# Reading the interface of an RsbW minibinder

The target is the bacterial serine/threonine-protein kinase RsbW: MSEAHVSDRIEVDAKTQNLAKVREFLHGTIKRSALPAVDINKVVLAVDEAVANIIQHGYAGRDDGKIEVQIDADDKRFTIRVIDSGISYDTARGADANKDLDMKAHVTAGSKRGLGLFIMRKVMDEVRYDSKEGQQNVLTLVKNIKA

The starting design is a 67-residue minibinder: GRIFTDEQIENAIKQAKEIFIEDLPNLSIDQFAYIATKIAIIKNGPPLFYSDELFEEVRKKLIELMQ

Backbone model:
């Protein structure tokens, strides 16, 4: 039985075929954690959306981009950090990702574009995006584990 | 095959409804179909990736279920 403490990471090239590797890594770390079964697909959906968006938009057709996924979990929280060096949400959109997460502005547009932040916000307990031009982008996703 | 069965699509739509029940009045058909497509992909890997073809399969079934 797991002691519910996990600290692990994976780095992949930002390519579509590597999304499966991230999914496998995530399932493997979830299996070693205290995350309840009811929350597994929610966490997988949020991380998959985050990584897929970076693959699709973050490197603007470059083939040298990297994505790092870090997981730190204990008996109370399952925390994922998704790290890339591509074009930030803030720069690409002329907006503040954290403010957009709070306002649900993109859901009312009637488009499937921009749904990623809405999905993450709906299924995760905390979503925070940190970026600076010329530095790494860090998306932090937290799912609280109910005692 | 690599194409979803009707049962896989219906199960993904069901889970999407369960997760996003409070948001359904504010989601367009395309937005909901996208969400259901993503759920179908993560539930029924590997290695499946989002594509417009998968999205259209799910959207068509969703419209049929709504009629």
């Amino acid at each position: 039985m797991s002691e519910a403490h996990v600290s692990d990471r994976i780095e992949v090239d930002a390519k579509t075929q590597n999304l499966a590797k991230v999914r496998e890594f995530l399932h493997g770390t979830i299996k070693r954690s205290a995350l309840p079964a009811v929350d597994i697909n929610k966490v997988v959906l949020a991380v998959d959306e985050a990584v897929a968006n970076i693959i699709q938009h973050g490197y603007a057709g470059r083939d040298d981009g990297k994505i790092e996924v870090q997981i730190d979990a204990d008996d109370k929280r399952f925390t994922i950090r998704v790290i890339d060096s591509g074009i930030s949400y803030d720069t690409a959109r002329g907006a503040d990702a954290n403010k957009d997460l709070d306002m649900k502005a993109h859901v009312t547009a009637g488009s499937k574009r921009g749904l990623g932040l809405f999905i993450m916000r709906k299924v995760m307990d905390e979503v925070r995006y940190d970026s600076k031009e010329g530095q790494q982008n860090v998306l932090t996703l937290v799912k609280n584990i109910k005692a | 095959g690599r194409i979803f069965t009707d049962e896989q699509i219906e199960n993904a739509i069901k889970q999407a409804k369960e997760i996003f029940i409070e948001d359904l009045p504010n989601l367009s058909i395309d937005q909901f179909a996208y969400i259901a497509t993503k759920i179908a992909i993560i539930k029924n890997g590997p290695p499946l990736f989002y594509s417009d073809e998968l999205f259209e399969e799910v959207r068509k079934k969703l419209i049929e279920l709504m009629q």

The site on RsbW is mostly helical. It combines hydrophobic side chains (Leu45, Leu115, Phe118 and Ile119) with the acidic Asp48 and Glu49 and the basic Arg23, Lys112 and Lys122. Each round alters the running best, which is initially the starting design, and is compared with it. All structures and binding effects here are computed predictions, not experimental measurements.

## Along the binder's helices

Round 1 combines I19L and Q31N, and predicted binding is essentially unchanged. On the binder's first helix, Leu19 settles against the target's Lys42, whereas Ile19 only grazes Lys122 and Val123. On the second helix, the shorter Asn31 trades a hydrogen bond to the target's Ser111 backbone for one to the Val107 backbone. Neither substitution is kept.

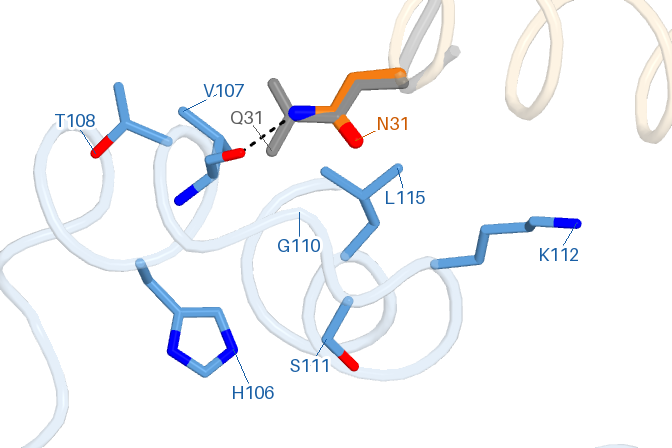
Q31N is shown with the old side chain in gray, the new one in orange, and target residues including Val107, Ser111 and Leu115 in blue. The close-ups each come from a single predicted structure, whose polar contacts are dashed; the description keeps to bonds found in a majority of the models.

With I42V and F55H, round 2 is about level by the score, so the starting design stays. The binder's smaller Val42 still meets the target's Val44 and Leu45 but gives up Asn41 and Asp48. On the third helix, His55 loses most of phenylalanine's contact with the target's Lys112. Those lost contacts appear dispensable here.

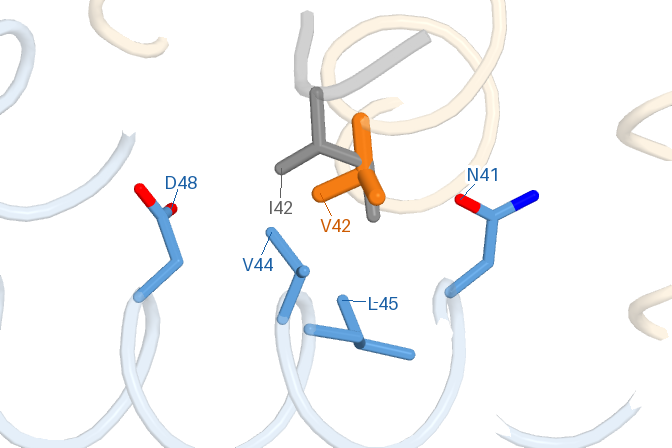
I42V is shown beside the target's Asn41, Val44, Leu45 and Asp48.

Round 3 introduces Q15L and I39L, and the design is predicted to bind more tightly. Leu15, on the binder's first helix, rests against the target's Asn41, which glutamine hardly reaches. Leu39, on the second, keeps isoleucine's contact with the target's Leu45, and the binder's Phe20 now joins it there. Snugger packing may explain the gain, though neither substitution can be credited alone. Both carry forward.

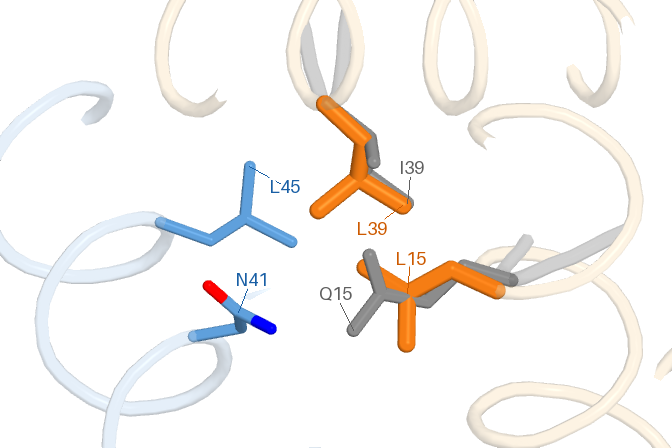
Q15L and I39L are shown with the target's Asn41 and Leu45.

## The loop after the second helix and its surroundings

Round 4 makes K43M and F49E, and predicted binding improves. Binder residue 43 only skims the target's Asn41, before and after. In the binder's loop, Phe49 lies against the target's Thr16, Gln17 and Leu19. Glutamate gives up Gln17 but adds a hydrogen bond to the Ala20 backbone and a salt bridge with Arg23. That charge pairing is a plausible contributor, and both substitutions enter the running best.

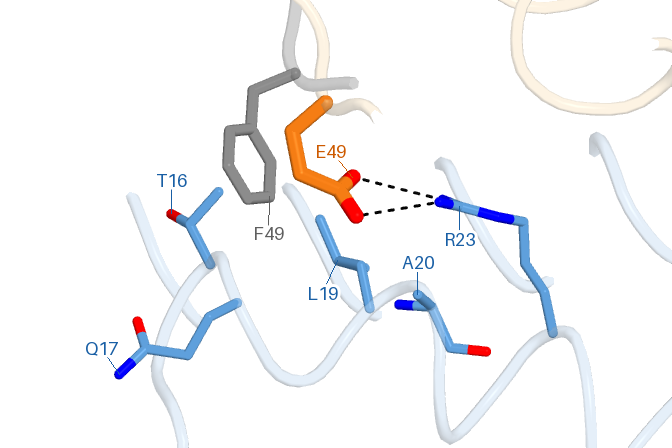
F49E is shown among the target's Thr16, Gln17, Leu19, Ala20 and Arg23.

L54A, alone in round 5, is superior by the score and is kept. Neither leucine nor alanine at this third-helix position holds a lasting contact with RsbW. Elsewhere, the binder's Lys38 gains packing against the target's Asp48, while the binder's Glu49 leaves the target's Thr16 and Leu19. These shifts do not clearly explain the improvement.

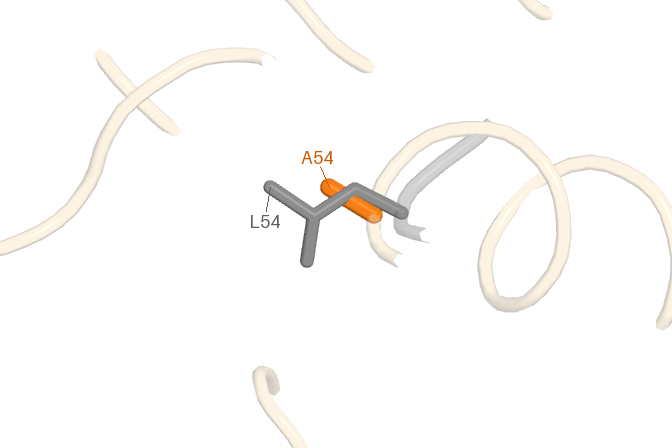
L54A is shown with no target residue close enough to draw.

Round 6 pairs F20E with E49L, and the result is predicted to bind far more weakly. The binder's Phe20 nestles against the target's Phe118, Ile119 and Lys122, and glutamate holds none of them. The binder's Asp23 also loses its salt bridge to that lysine, while Leu49 exchanges the bridge to the target's Arg23 for contact with Thr16. Losing both hydrophobic packing and charge pairing probably explains the drop, and the pair is discarded.

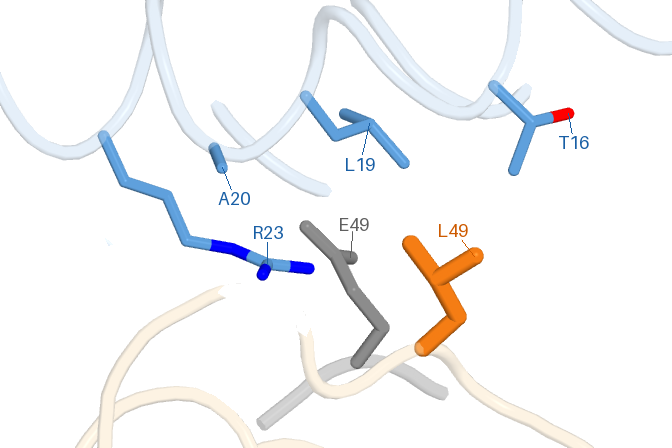
E49L is shown near the target's Thr16, Leu19, Ala20 and Arg23.

## The end of the first helix

In round 7, N26M leaves predicted binding about the same. The binder's Asn26 just brushes the target's Ala109, whereas the longer methionine reaches Lys104. The binder's Gln31 also gains a hydrogen bond to the target's Val107 backbone. The added contacts bring no evident benefit, and Asn26 stays.

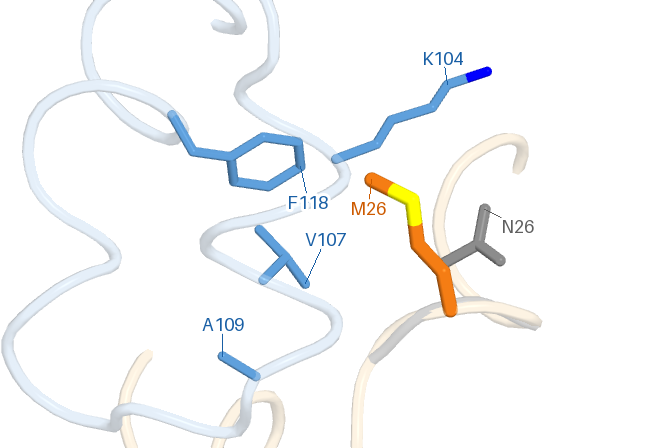
N26M is shown with the target's Lys104, Val107, Ala109 and Phe118.

## The second helix and its flanking loops

Round 8 tries L15H and Y34A, which together reduce predicted binding. The binder's His15 keeps contact with the target's Asn41 and adds a hydrogen bond to it. Tyr34, on the second helix, hydrogen-bonds to the target's Glu49 and lies against Lys112 and Leu115; alanine retains only a faint touch on Leu115. The binder's Lys38 also loses its salt bridge to the target's Asp48. The missing tyrosine is the likelier cause, and neither substitution is kept.

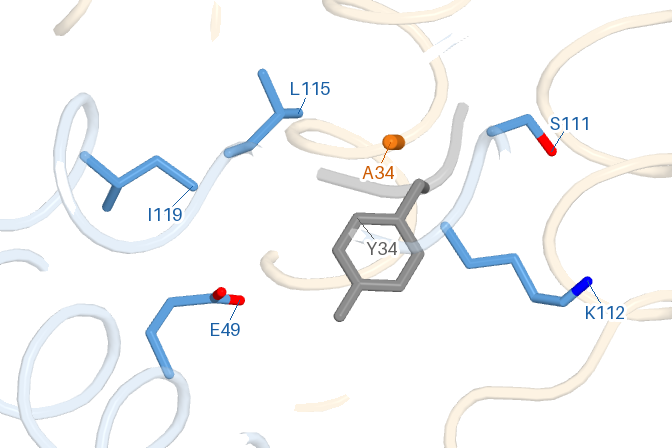
Y34A is shown with target residues including Glu49, Lys112 and Leu115.

Y34I and E49K make round 9 inferior by the score, and both are dropped. The binder's Ile34 preserves packing with the target's Lys112 and Leu115 but has no hydroxyl to offer the target's Glu49. The binder's Lys49 cannot pair with the target's equally positive Arg23, and the binder's Lys38 again loses its bridge to the target's Asp48. Any of these polar losses could contribute.

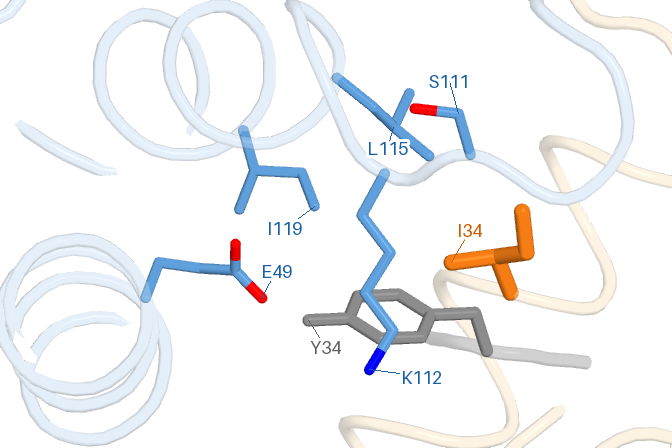
Y34I is shown beside the target's Glu49, Lys112, Leu115 and Ile119.

Round 10, with I42L and E49M, is predicted to bind more weakly. The binder's Leu42 keeps the target's Val44 and Leu45 and swaps Asn41 for Arg23 and Asp48. The binder's uncharged Met49 touches the target's Thr16 but forfeits the Arg23 salt bridge. The new packing may not make up for that lost pairing, and the running best stands.

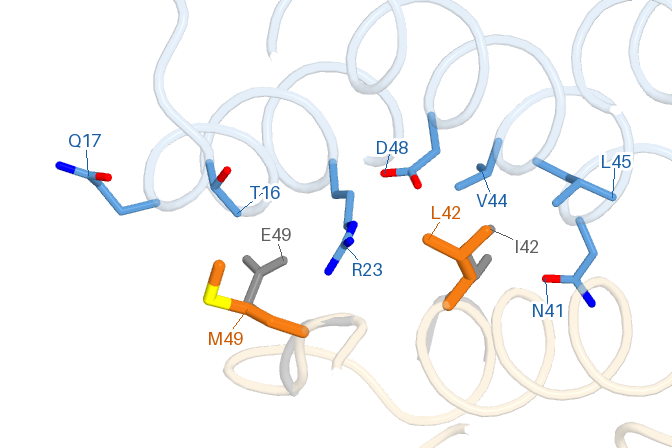
I42L and E49M are shown with target residues including Thr16, Arg23, Val44, Leu45 and Asp48.

In round 11, S28N and I42M sharply reduce predicted binding and are set aside. The binder's Asn28, in a loop, grazes the target's Gly110, where serine has no regular contact. Met42 holds the target's Val44 and Leu45 but loses Asn41, and the binder's Gln31 loses its bond to the target's Ser111 backbone. Flexible methionine may fit less well than a branched side chain, but these modest changes do not explain so large a drop.

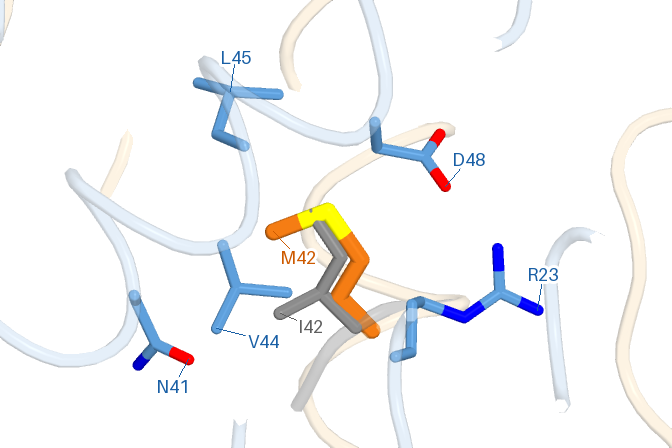
I42M is shown with the target's Arg23, Asn41, Val44, Leu45 and Asp48.

Round 12 tests L48R, and predicted binding is effectively unchanged. Leucine and arginine at this binder loop position both make only glancing contact with the target's Arg23, which may be why the added charge matters little. Leu48 remains.

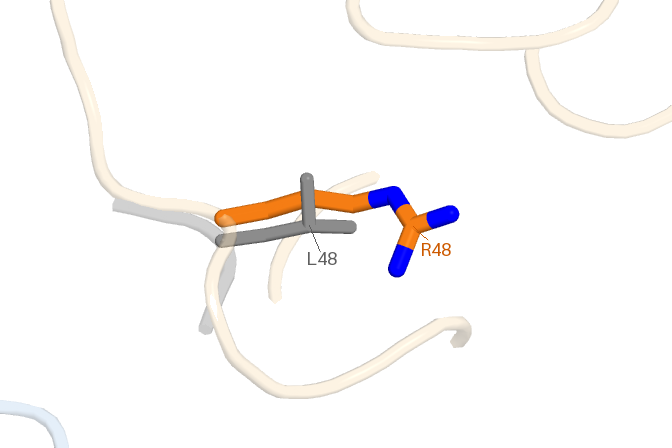
L48R is shown without target residues, as none is near enough to draw.

N26K and Q31D, in round 13, roughly tie with the running best by the score and are not adopted. The binder's Lys26 finds no stable partner. Its Asp31 stays against the target's Leu115 but loses Gly110 and the hydrogen bond to the Ser111 backbone. As in round 1, that bond seems optional.

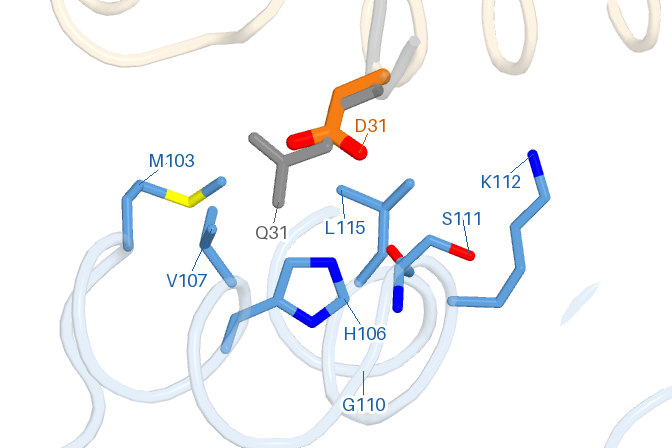
Q31D is shown among target residues including Gly110, Ser111 and Leu115.

## Across the hydrophobic face and its edges

Round 14 brings F20Y and L39A, and predicted binding is reduced. The binder's Tyr20 keeps phenylalanine's contacts with the target's Phe118, Ile119 and Lys122 and adds a hydrogen bond to the Ile119 backbone. Ala39, however, scarcely reaches the target's Leu45. Lost leucine packing is a reasonable explanation, although a cost from the new hydroxyl cannot be excluded. Neither carries forward.

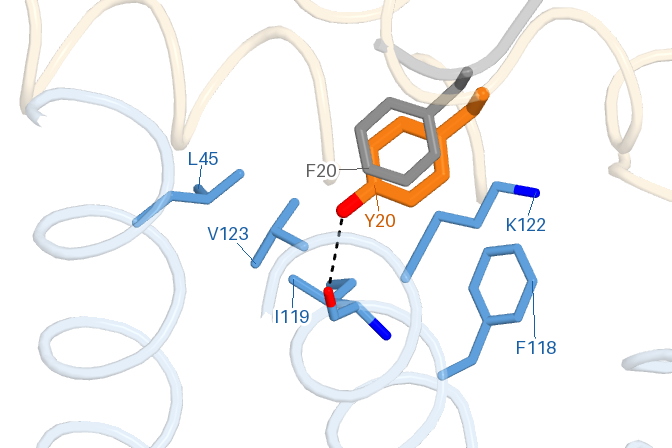
F20Y is shown with the target's Leu45, Phe118, Ile119, Lys122 and Val123.

With K14E and L48I in round 15, predicted binding holds about steady, and the running best stays. Binder position 14, on the first helix, has no persistent target contact with either charge. Ile48, like leucine, only skims the target's Arg23. Both positions appear peripheral in these forms.

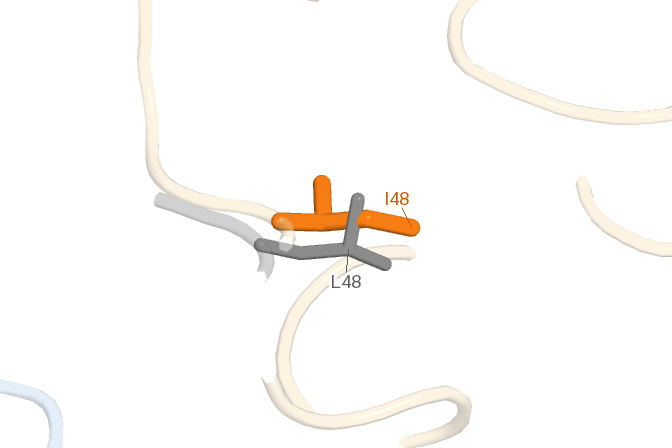
L48I is shown with no target residue within drawing distance.

Round 16 combines Y34K and L48W and is far inferior by the score. The binder's Lys34 loses all of tyrosine's contacts, even though its charge might seem suited to the target's Glu49. Trp48 leans on the target's Ala20 and Arg23 and hydrogen-bonds to that arginine through its own backbone, yet the binder's Glu49 loses its salt bridge there. Disruption in both regions may account for the size of the fall, and the pair is discarded.

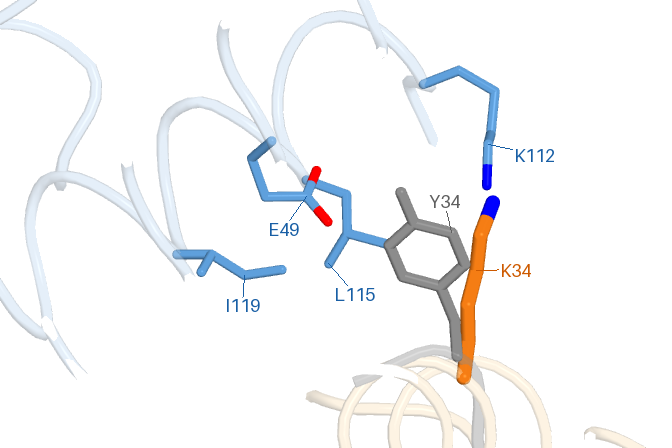
Y34K is shown beside the target's Glu49, Lys112, Leu115 and Ile119.

The round 17 design, carrying F20M and L39I, is predicted to bind more weakly and is not kept. The binder's Met20 still meets the target's Phe118, Ile119 and Lys122, and Ile39 still meets the target's Leu45. However, the binder's Asp23, Leu27 and Tyr34 lose packing against the target's Lys122, Phe118 and Leu115, respectively. This suggests that side-chain shape matters as well as hydrophobicity.

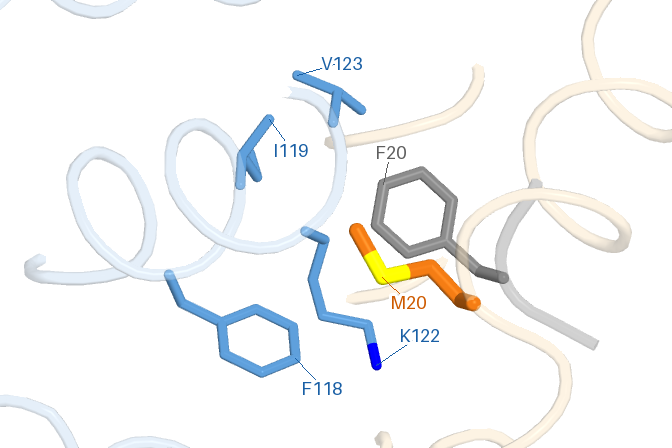
F20M is shown with the target's Phe118, Ile119, Lys122 and Val123.

Round 18 makes I19W, with no appreciable change in predicted binding. The binder's Ile19 contacts the target's Lys42, and tryptophan extends that reach to Asn41, Leu45 and Val123. Meanwhile, the binder's Leu15 and Lys38 lose packing with the target's Asn41 and Asp48, respectively. Gains and losses may cancel, and Ile19 is retained.

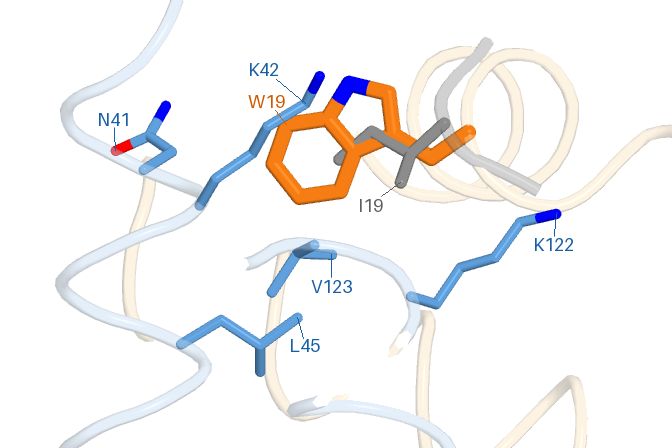
I19W is shown among the target's Asn41, Lys42, Leu45, Lys122 and Val123.

## The whole interface

The best design overall comes from round 5 and carries Q15L, I39L, K43M, F49E and L54A. It is predicted to bind far more tightly than the starting design.

Its sequence is: GRIFTDEQIENAIKLAKEIFIEDLPNLSIDQFAYIATKLAIIMNGPPLEYSDEAFEEVRKKLIELMQ

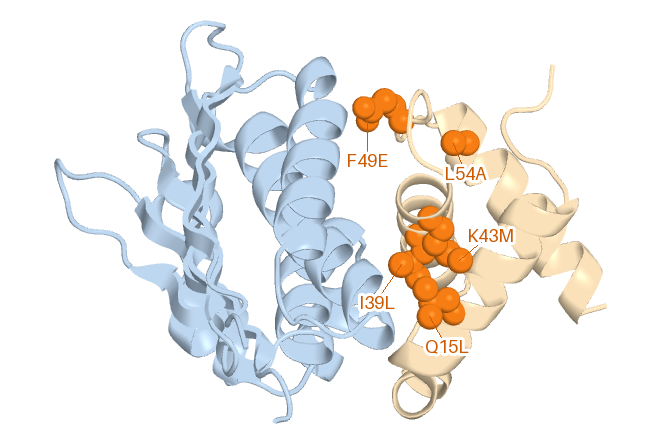
The final complex is shown with the target in pale blue, the binder in pale orange, and side chains that differ from the start as orange spheres.

The predictions favor a binder with phenylalanine at position 20, against the target's Phe118, Ile119 and Lys122, and tyrosine at 34, combining ring packing with a hydrogen bond to the target's Glu49. They also favor leucines at 15 and 39, facing the target's Asn41 and Leu45, and a beta-branched residue at 42 beside the target's Val44. Most of these preferences are inferred from paired substitutions. Alanine at 54 helps on its own, without a direct contact.

Among charges, the favored design sets its Glu49 against the target's Arg23. It also pairs its Lys38 with the target's Asp48 and Glu49, and its Asp23 with the target's Lys122, though neither of those binder positions is varied.

Binder positions 14, 19, 26 and 31 appear tolerant of the substitutions tried. The predictions argue against putting charge at 20 or 34, trimming 34 or 39 to alanine, placing leucine or methionine at 42, and giving up the acidic side chain at 49.